# Editing a nanobody against the enamine deaminase RidA

The target, RidA from Pseudomonadota: MIERHIPTPIMHRAVRANGLIFFGGITADDSSADMAGQTQQVLAKLERYLAELGSDKSKVVAATLYVTDLGQKKAMNEVWTQWFGAEFLPARATLGVSDLGEGTLLELVATAEA

The starting nanobody: QVQLVESGGGLVQPGGSLRLSCAASGFSISGFFMNWYRQVPGQGLEWVTSIGTKGIPTYADSVKGRFTVSRDNPKSTVSLQMNSLKPEDTGVYYCMADGVSSSGERHWGQGTQVTVSS

Predicted complex (target, then binder):
């Protein structure tokens, strides 16, 4: 059964199907922050959406990170690895893109177990 | 049009209380996380609290135990009860909702000033 949560006019921020939760793209609310700050904001938002769906960081199975500057990947990784801890790091890809909107340095697409 | 309007700010002494209100129009708040941020003098924008669609609140560590967020979906309002206020809580408080229109943009209110000073 497909359950659609947290609707917007153009998407749902979370869709549950077959024991998995697919989260829509997550970006920082304050895009004036540097990469470390934006990564912190993105992970805090992920945590809140996970809680809304009855899940948590230990159940995140996959993540794709879109970044506008791969030269800033180290700063992102430091925040990322500290937040998840070695035990809970998900499967991950990081891709460079040309633009994510004004000031946005990263966008996260994540999948978690319900 | 999507609008968020904050009110209830003012000047209080340390240890005092204030209740902020955010009135929303142009969308139904029931489907969205509603958020409070603050701009502290000399610092960047700081997340204060969010309240999810099921009414589950989350708080920054700096305000946990002192602030309470609530939502009243029929009245299209979100409230922030601030108790045991400290000078460090001084700032402009903003209500924010993300992705409520087809543009996918964040909508911020104009802010309300909170000043905690002896």
């Amino acid at each position: 059964m497909i359950e659609r949560h947290i609707p917007t006019p153009i998407m749902h921020r979370a869709v549950r199907a077959n024991g998995l939760i697919f989260f829509g793209g997550i970006t920082a609310d304050d895009s004036s922050a540097d990469m470390a700050g934006q990564t912190q904001q993105v992970l805090a938002k992920l945590e809140r959406y996970l809680a809304e769906l009855g899940s948590d960081k230990s159940k995140v199975v996959a993540a794709t990170l879109y970044v506008t500057d791969l030269g800033q990947k180290k700063a992102m990784n430091e925040v990322w690895t500290q937040w998840f801890g070695a035990e809970f790091l998900p499967a991950r890809a990081t891709l460079g893109v040309s633009d994510l909107g004004e000031g946005t340095l990263l966008e996260l697409v994540a999948t978690a177990e319900a | 049009q999507v609008q968020l309007v904050e009110s209830g700010g003012g000047l209080v002494q340390p240890g005092g209380s204030l209740r902020l209100s955010c009135a929303a129009s142009g969308f139904s708040i029931s489907g969205f996380f509603m958020n409070w941020y603050r701009q502290v003098p000399g610092q960047g924008l700081e997340w204060v609290t969010s309240i999810g669609t099921k009414g589950i609140p989350t708080y920054a560590d700096s305000v946990k135990g002192r602030f309470t967020v609530s939502r009243d979906n029929p009245k299209s309002t979100v409230s922030l009860q601030m108790n045991s206020l400290k000078p460090e809580d001084t700032g402009v408080y903003y209500c924010m909702a993300d992705g409520v229109s087809s543009s996918g943009e964040r909508h911020w209110g104009q802010g309300t000033q909170v000043t905690v000073s002896s």

The site spans the target's I6–P9 loop, R13 on a strand, a loop carrying D29 and D30, and a helix presenting R48, Y49 and E52. Numbering runs sequentially along each chain, without an antibody scheme. Each round edits the template, the best design so far. All structures and changes in binding are predicted, not measured.

## The CDR loops across the site

Problem 1. Would F32→M with D98→E change how the nanobody binds?

Solution. Yes, it is predicted to bind more strongly, and becomes the template. In CDR1, M32 gives up F32's contact with target T8. In CDR3, E98 keeps the salt bridges to target R13 and K45, trading a backbone hydrogen bond with R13 for packing. Glutamate's longer reach may help, but neither edit is isolated.

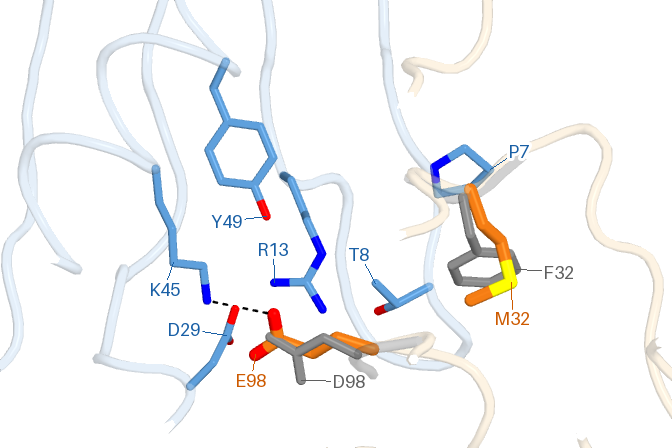
D98→E and F32→M near target T8, R13 and K45, with old side chains gray, new ones orange and target residues blue. These views use one predicted model apiece and draw its polar contacts as dashes; the text follows the consensus of the predictions, so the two can differ.

Problem 2. What outcome is expected from F33→W, E98→S and S102→E?

Solution. Binding is likely much impaired, and no reliable pose emerges. In the template, CDR1's F33 rests against target I6, R48, Y49 and E52, while CDR3's S102 grazes P9 and I10. Enlarging the ring or removing E98's salt-bridging charge could each be costly.

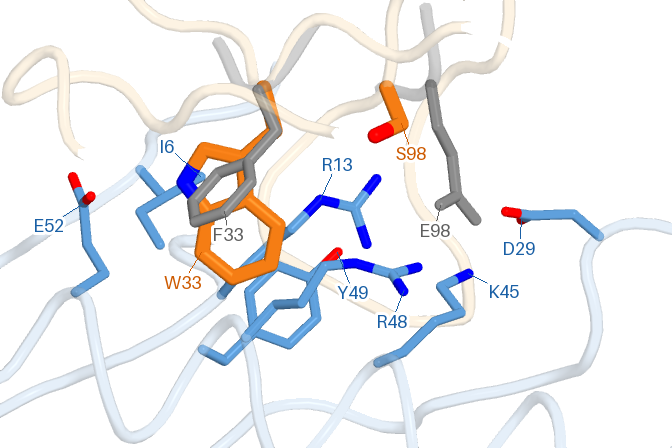
F33→W and E98→S overlaid on the template's pose, near target R13, R48 and Y49.

Problem 3. Could you say whether G52→K with I56→Y tends to improve or spoil binding?

Solution. The pair is predicted to spoil it badly, leaving no dependable pose. Both original CDR2 residues brush target E52, and I56 also brushes A51. Lysine might seem to suit that acid, but there may be no room where glycine sits.

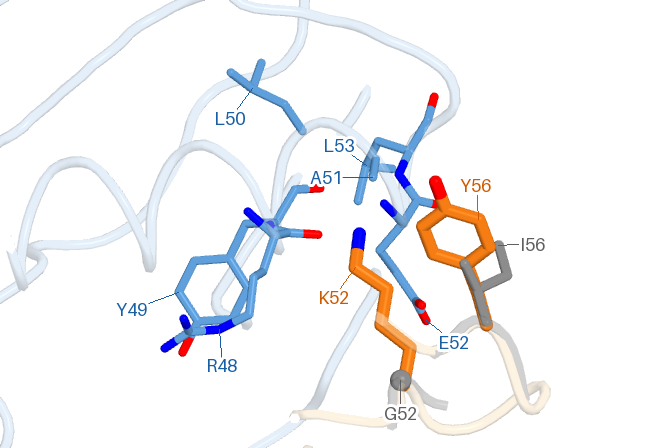
G52→K and I56→Y overlaid on the template's pose, near target A51 and E52.

Problem 4. Does the nanobody bind better with G31→S?

Solution. Yes, better in the prediction, and S31 joins the template. G31 in CDR1 skims target I6 and P7; serine makes no lasting contact. The pose shifts, however: binder N35 hydrogen-bonds to target R48, and framework L45 and W47 gain backbone hydrogen bonds with Q41 and Q40. Some packing on R48 and D29 is lost. Serine may act indirectly, by restricting the loop.

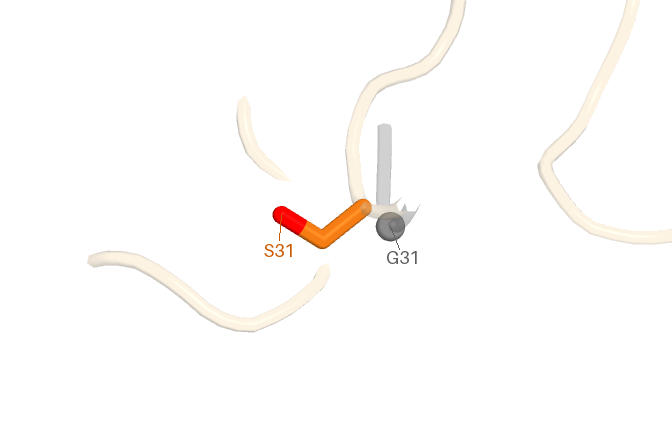
G31→S, with the old binder overlaid on the new pose and no target residue near enough to draw.

## CDR2 at the helix, and neighbouring CDR1

Problem 5. Would T53→S make any difference to binding?

Solution. Yes, modelled binding is far weaker. Serine keeps this CDR2 position's hydrogen bonds to target E52 but loses its packing there, and the framework bonds to Q40 and Q41 disappear. Threonine's methyl group probably helps seat the loop.

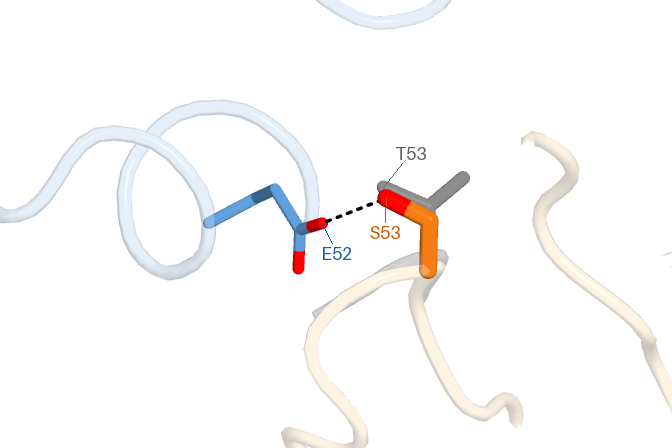
T53→S beside target E52, with the old binder overlaid on the new pose.

Problem 6. What is the expected effect of restoring phenylalanine with M32→F?

Solution. Binding is likely comparable, and the template keeps M32. Neither side chain holds a target contact in this pose, though binder V100 loses its packing on target E52. This hints that E98 drove round 1's gain, although the pose has since moved.

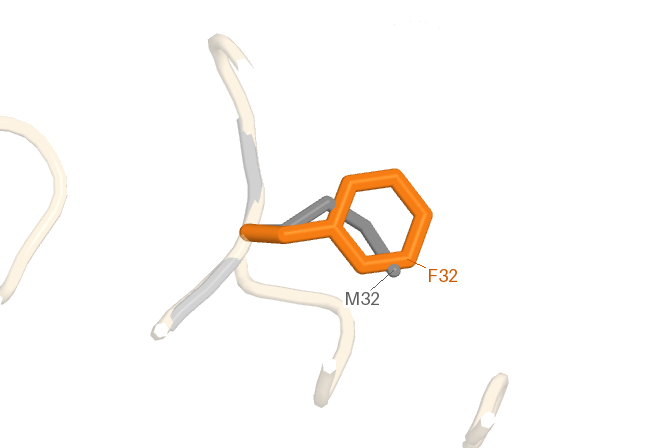
M32→F, with no target residue near enough to draw.

Problem 7. Does T53→N tend to help or harm binding?

Solution. It is predicted to harm it greatly. Asparagine only grazes target I6 and E52, losing threonine's hydrogen bonds and packing. The pose shifts, and the bonds to Q40, Q41 and R48 gained in round 4 vanish. Polarity alone seems insufficient here.

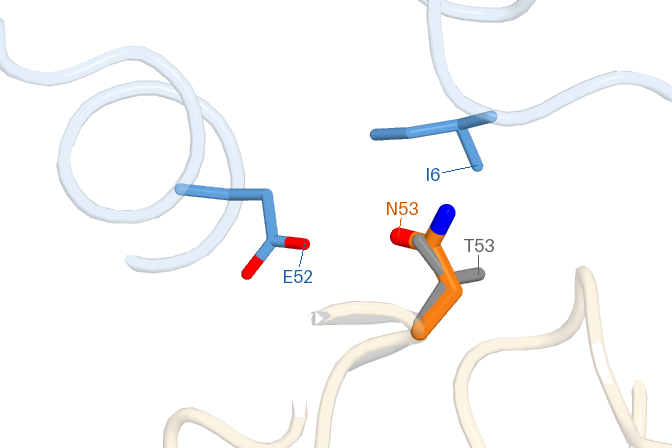
T53→N near target I6 and E52, with the old binder overlaid on the new pose.

Problem 8. Is binding better with T53→V and Y59→H?

Solution. No, computed binding is far worse. Valine mimics threonine's shape without its hydroxyl and keeps only the backbone hydrogen bond to target E52. In the same loop, H59 loses tyrosine's faint contact with target E47, and elsewhere binder E98 loses its bridge to R13. The missing hydroxyl is a plausible cause, though H59 may contribute.

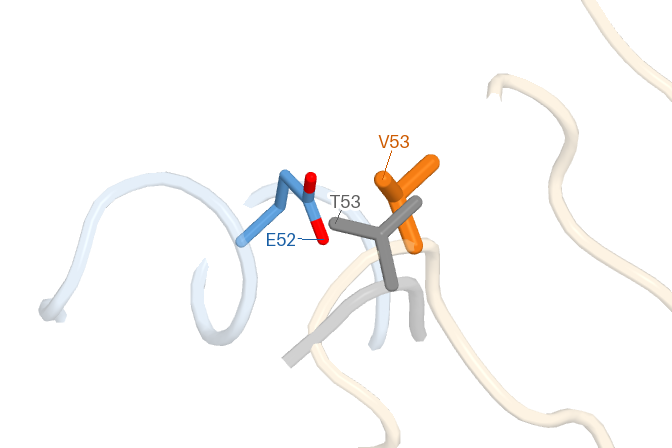
T53→V beside target E52.

## The charged patch and its borders

Problem 9. Would E98→V with R106→N alter binding?

Solution. Yes, it is expected to be far weaker, with no trustworthy pose. In the template, E98 now bridges target R13 and R48 and hydrogen-bonds to Y49, while R106, also in CDR3, pairs with target D29. Neutral replacements cannot form these salt bridges, which probably explains the loss.

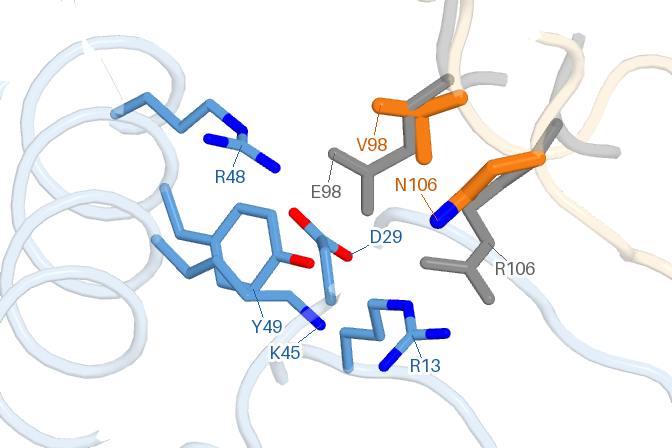
E98→V and R106→N overlaid on the template's pose, near target R13, D29 and R48.

Problem 10. What should we expect from F33→M with S103→Y?

Solution. Binding is likely much impaired. Methionine keeps contact with target R48 and Y49 but loses I6 and E52, perhaps for lack of a broad ring. In CDR3, Y103 loses serine's fit against target T8 and P9. The pose shifts, and either edit could be responsible.

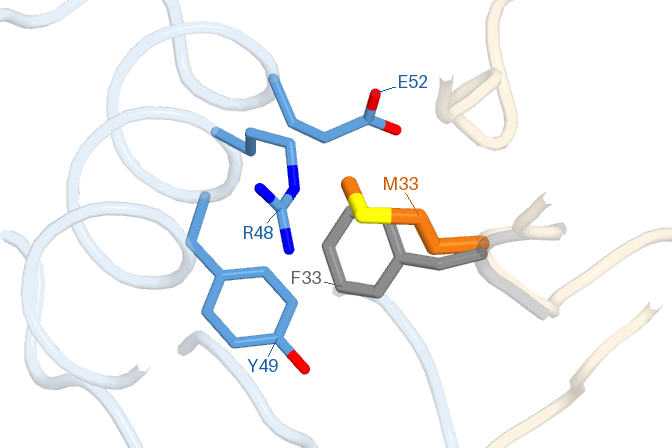
F33→M near target R48, Y49 and E52, with the old binder overlaid on the new pose.

Problem 11. Could you tell whether T58→V, S101→T and R106→K together improve or spoil binding?

Solution. They are predicted to improve it, and all enter the template. In CDR2, V58 adds packing on target R48 to the existing contact with E47, plausibly against their hydrocarbon stems. K106 keeps the D29 salt bridge without arginine's closeness to the positive target K45. T101, like serine, just brushes target P7, where binder S103 gains packing. The credit cannot be divided.

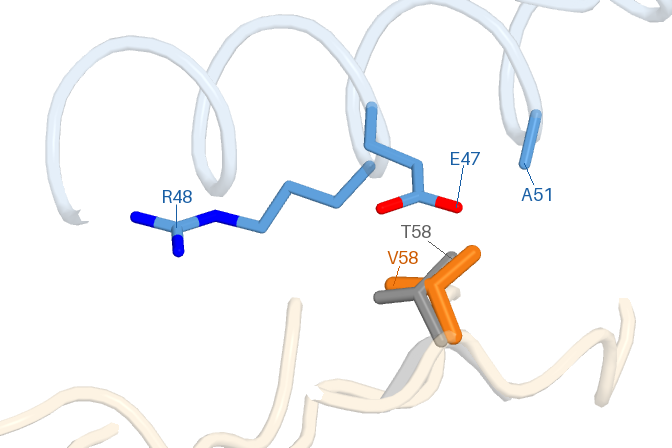
T58→V near target E47, R48 and A51.

## The helix face around R48

Problem 12. Does the nanobody bind better with F33→I, G52→F and K54→A?

Solution. No, far worse by prediction, with no credible pose. The edits remove F33's ring, add bulk at G52, and shorten CDR2's K54, which hydrogen-bonds to target E52's backbone. Crowding at binder position 52 would fit round 3, but remains unproven.

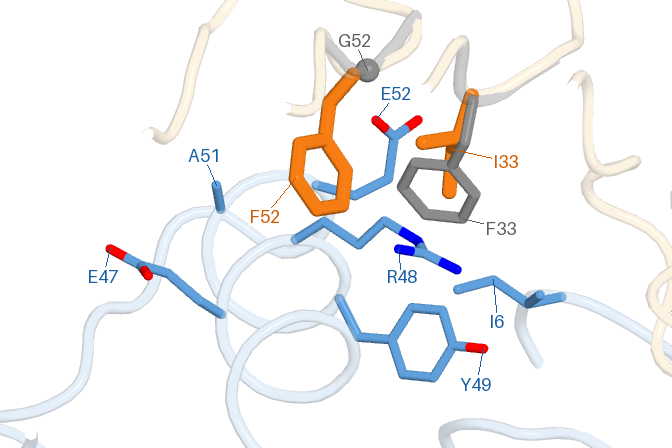
F33→I and G52→F overlaid on the template's pose, near target R48, Y49 and E52.

Problem 13. Would S50→Y with Y59→H leave binding any different?

Solution. Yes, predicted binding is far weaker and the pose is unresolved. CDR2's small S50 lies against target R48 and hydrogen-bonds to it, so tyrosine may not fit. Y59 only skims target E47, but H59 also appears in round 8 and cannot be cleared.

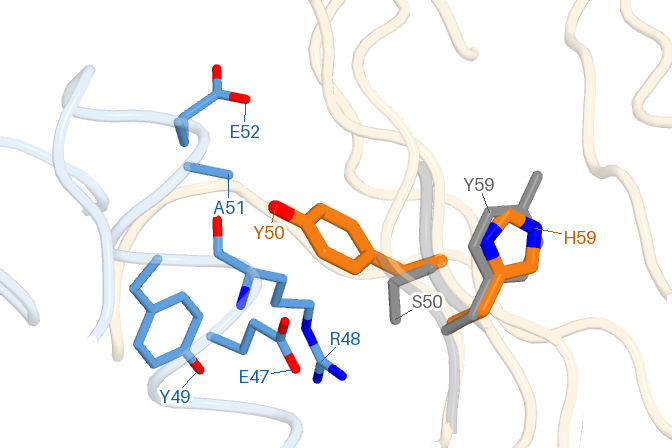
S50→Y and Y59→H overlaid on the template's pose, near target E47 and R48.

Problem 14. What outcome is expected from F33→W alone?

Solution. Binding is likely much impaired, again without a reliable pose. Tryptophan appears too large for the space phenylalanine fills among target I6, R48, Y49 and E52. This edit could account for round 2 by itself.

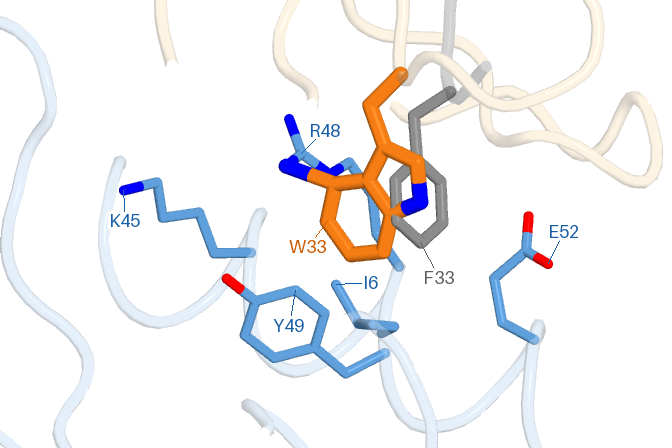
F33→W among target I6, R48, Y49 and E52.

## Between E52 and the I6–P9 loop

Problem 15. Does T53→Y with S102→N tend to improve or spoil binding?

Solution. It tends to spoil it in the model, plainly but less severely than the other edits at position 53. Tyrosine loses threonine's hold on target E52, and binder V100 loses its backbone bond to target I6. New helix contacts from binder K54 and I56 may partly compensate. N102 stays marginal, brushing target P9 as well as P7.

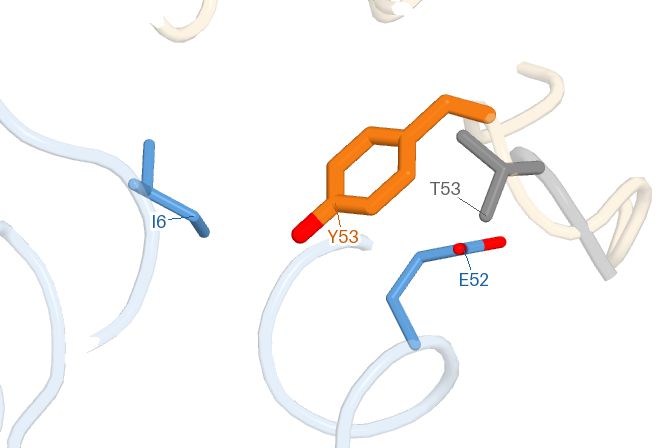
T53→Y near target I6 and E52.

Problem 16. Is binding better with V100→L, T101→R and S102→D in CDR3?

Solution. No, it is computed to be far worse. L100 packs against target I6 and E52 but loses valine's backbone hydrogen bond to I6, while R101 and D102 hardly reach the target loop. Binder S103 moves from P7 to R13, and E98 loses its R13 bridge. Together the edits seem to displace CDR3.

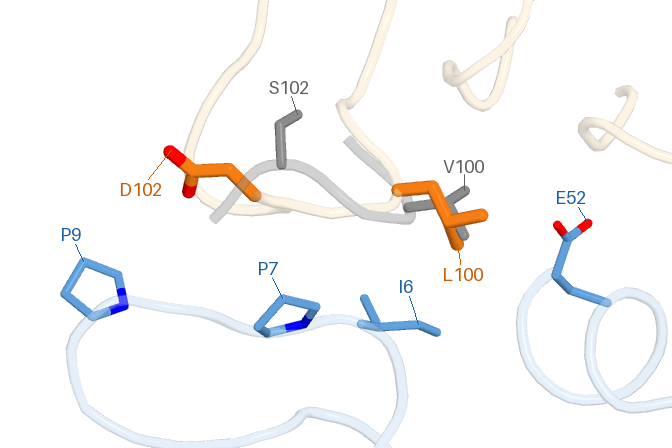
V100→L and S102→D near target I6, P7, P9 and E52.

## What the target wants

The best design comes from round 11 and carries G31→S, F32→M, T58→V, D98→E, S101→T and R106→K. It is predicted to bind far better than the start, with a confidently modelled interface.

Its sequence: QVQLVESGGGLVQPGGSLRLSCAASGFSISSMFMNWYRQVPGQGLEWVTSIGTKGIPVYADSVKGRFTVSRDNPKSTVSLQMNSLKPEDTGVYYCMAEGVTSSGEKHWGQGTQVTVSS

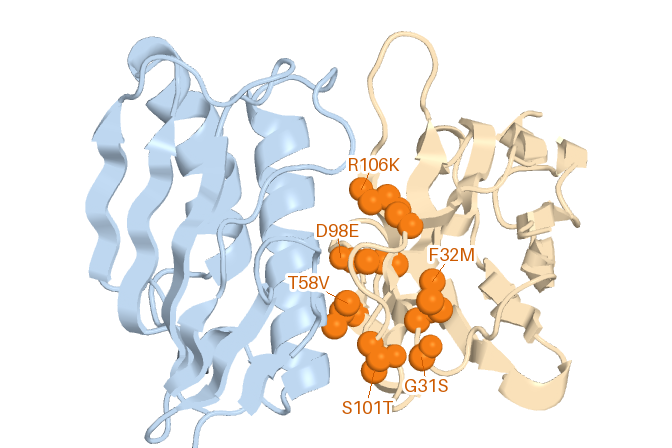
The final complex, with the target pale blue, the binder pale orange and side chains changed from the start as orange spheres.

Against the target's helix, the predictions favor phenylalanine at binder position 33 and threonine at 53, whose hydroxyl and methyl both seem useful at E52. Target R48 is met by small, polar N35 and S50 and nonpolar V58.

In CDR3, they favor glutamate at 98 for target R13, R48 and Y49, and a positive residue at 106 for D29. Compact V100, S103 and G104 follow the target's I6–T8 stretch. Framework Y37, L45 and W47 hold D29, D30, Q40 and Q41, in a pose that S31 appears to support. Position 32 accepts methionine or phenylalanine.

The predictions argue against replacing F33 or T53 and, on the weaker evidence of combined edits, against neutralizing 98 and 106 or adding bulk at binder positions 50, 52, 100 and 103.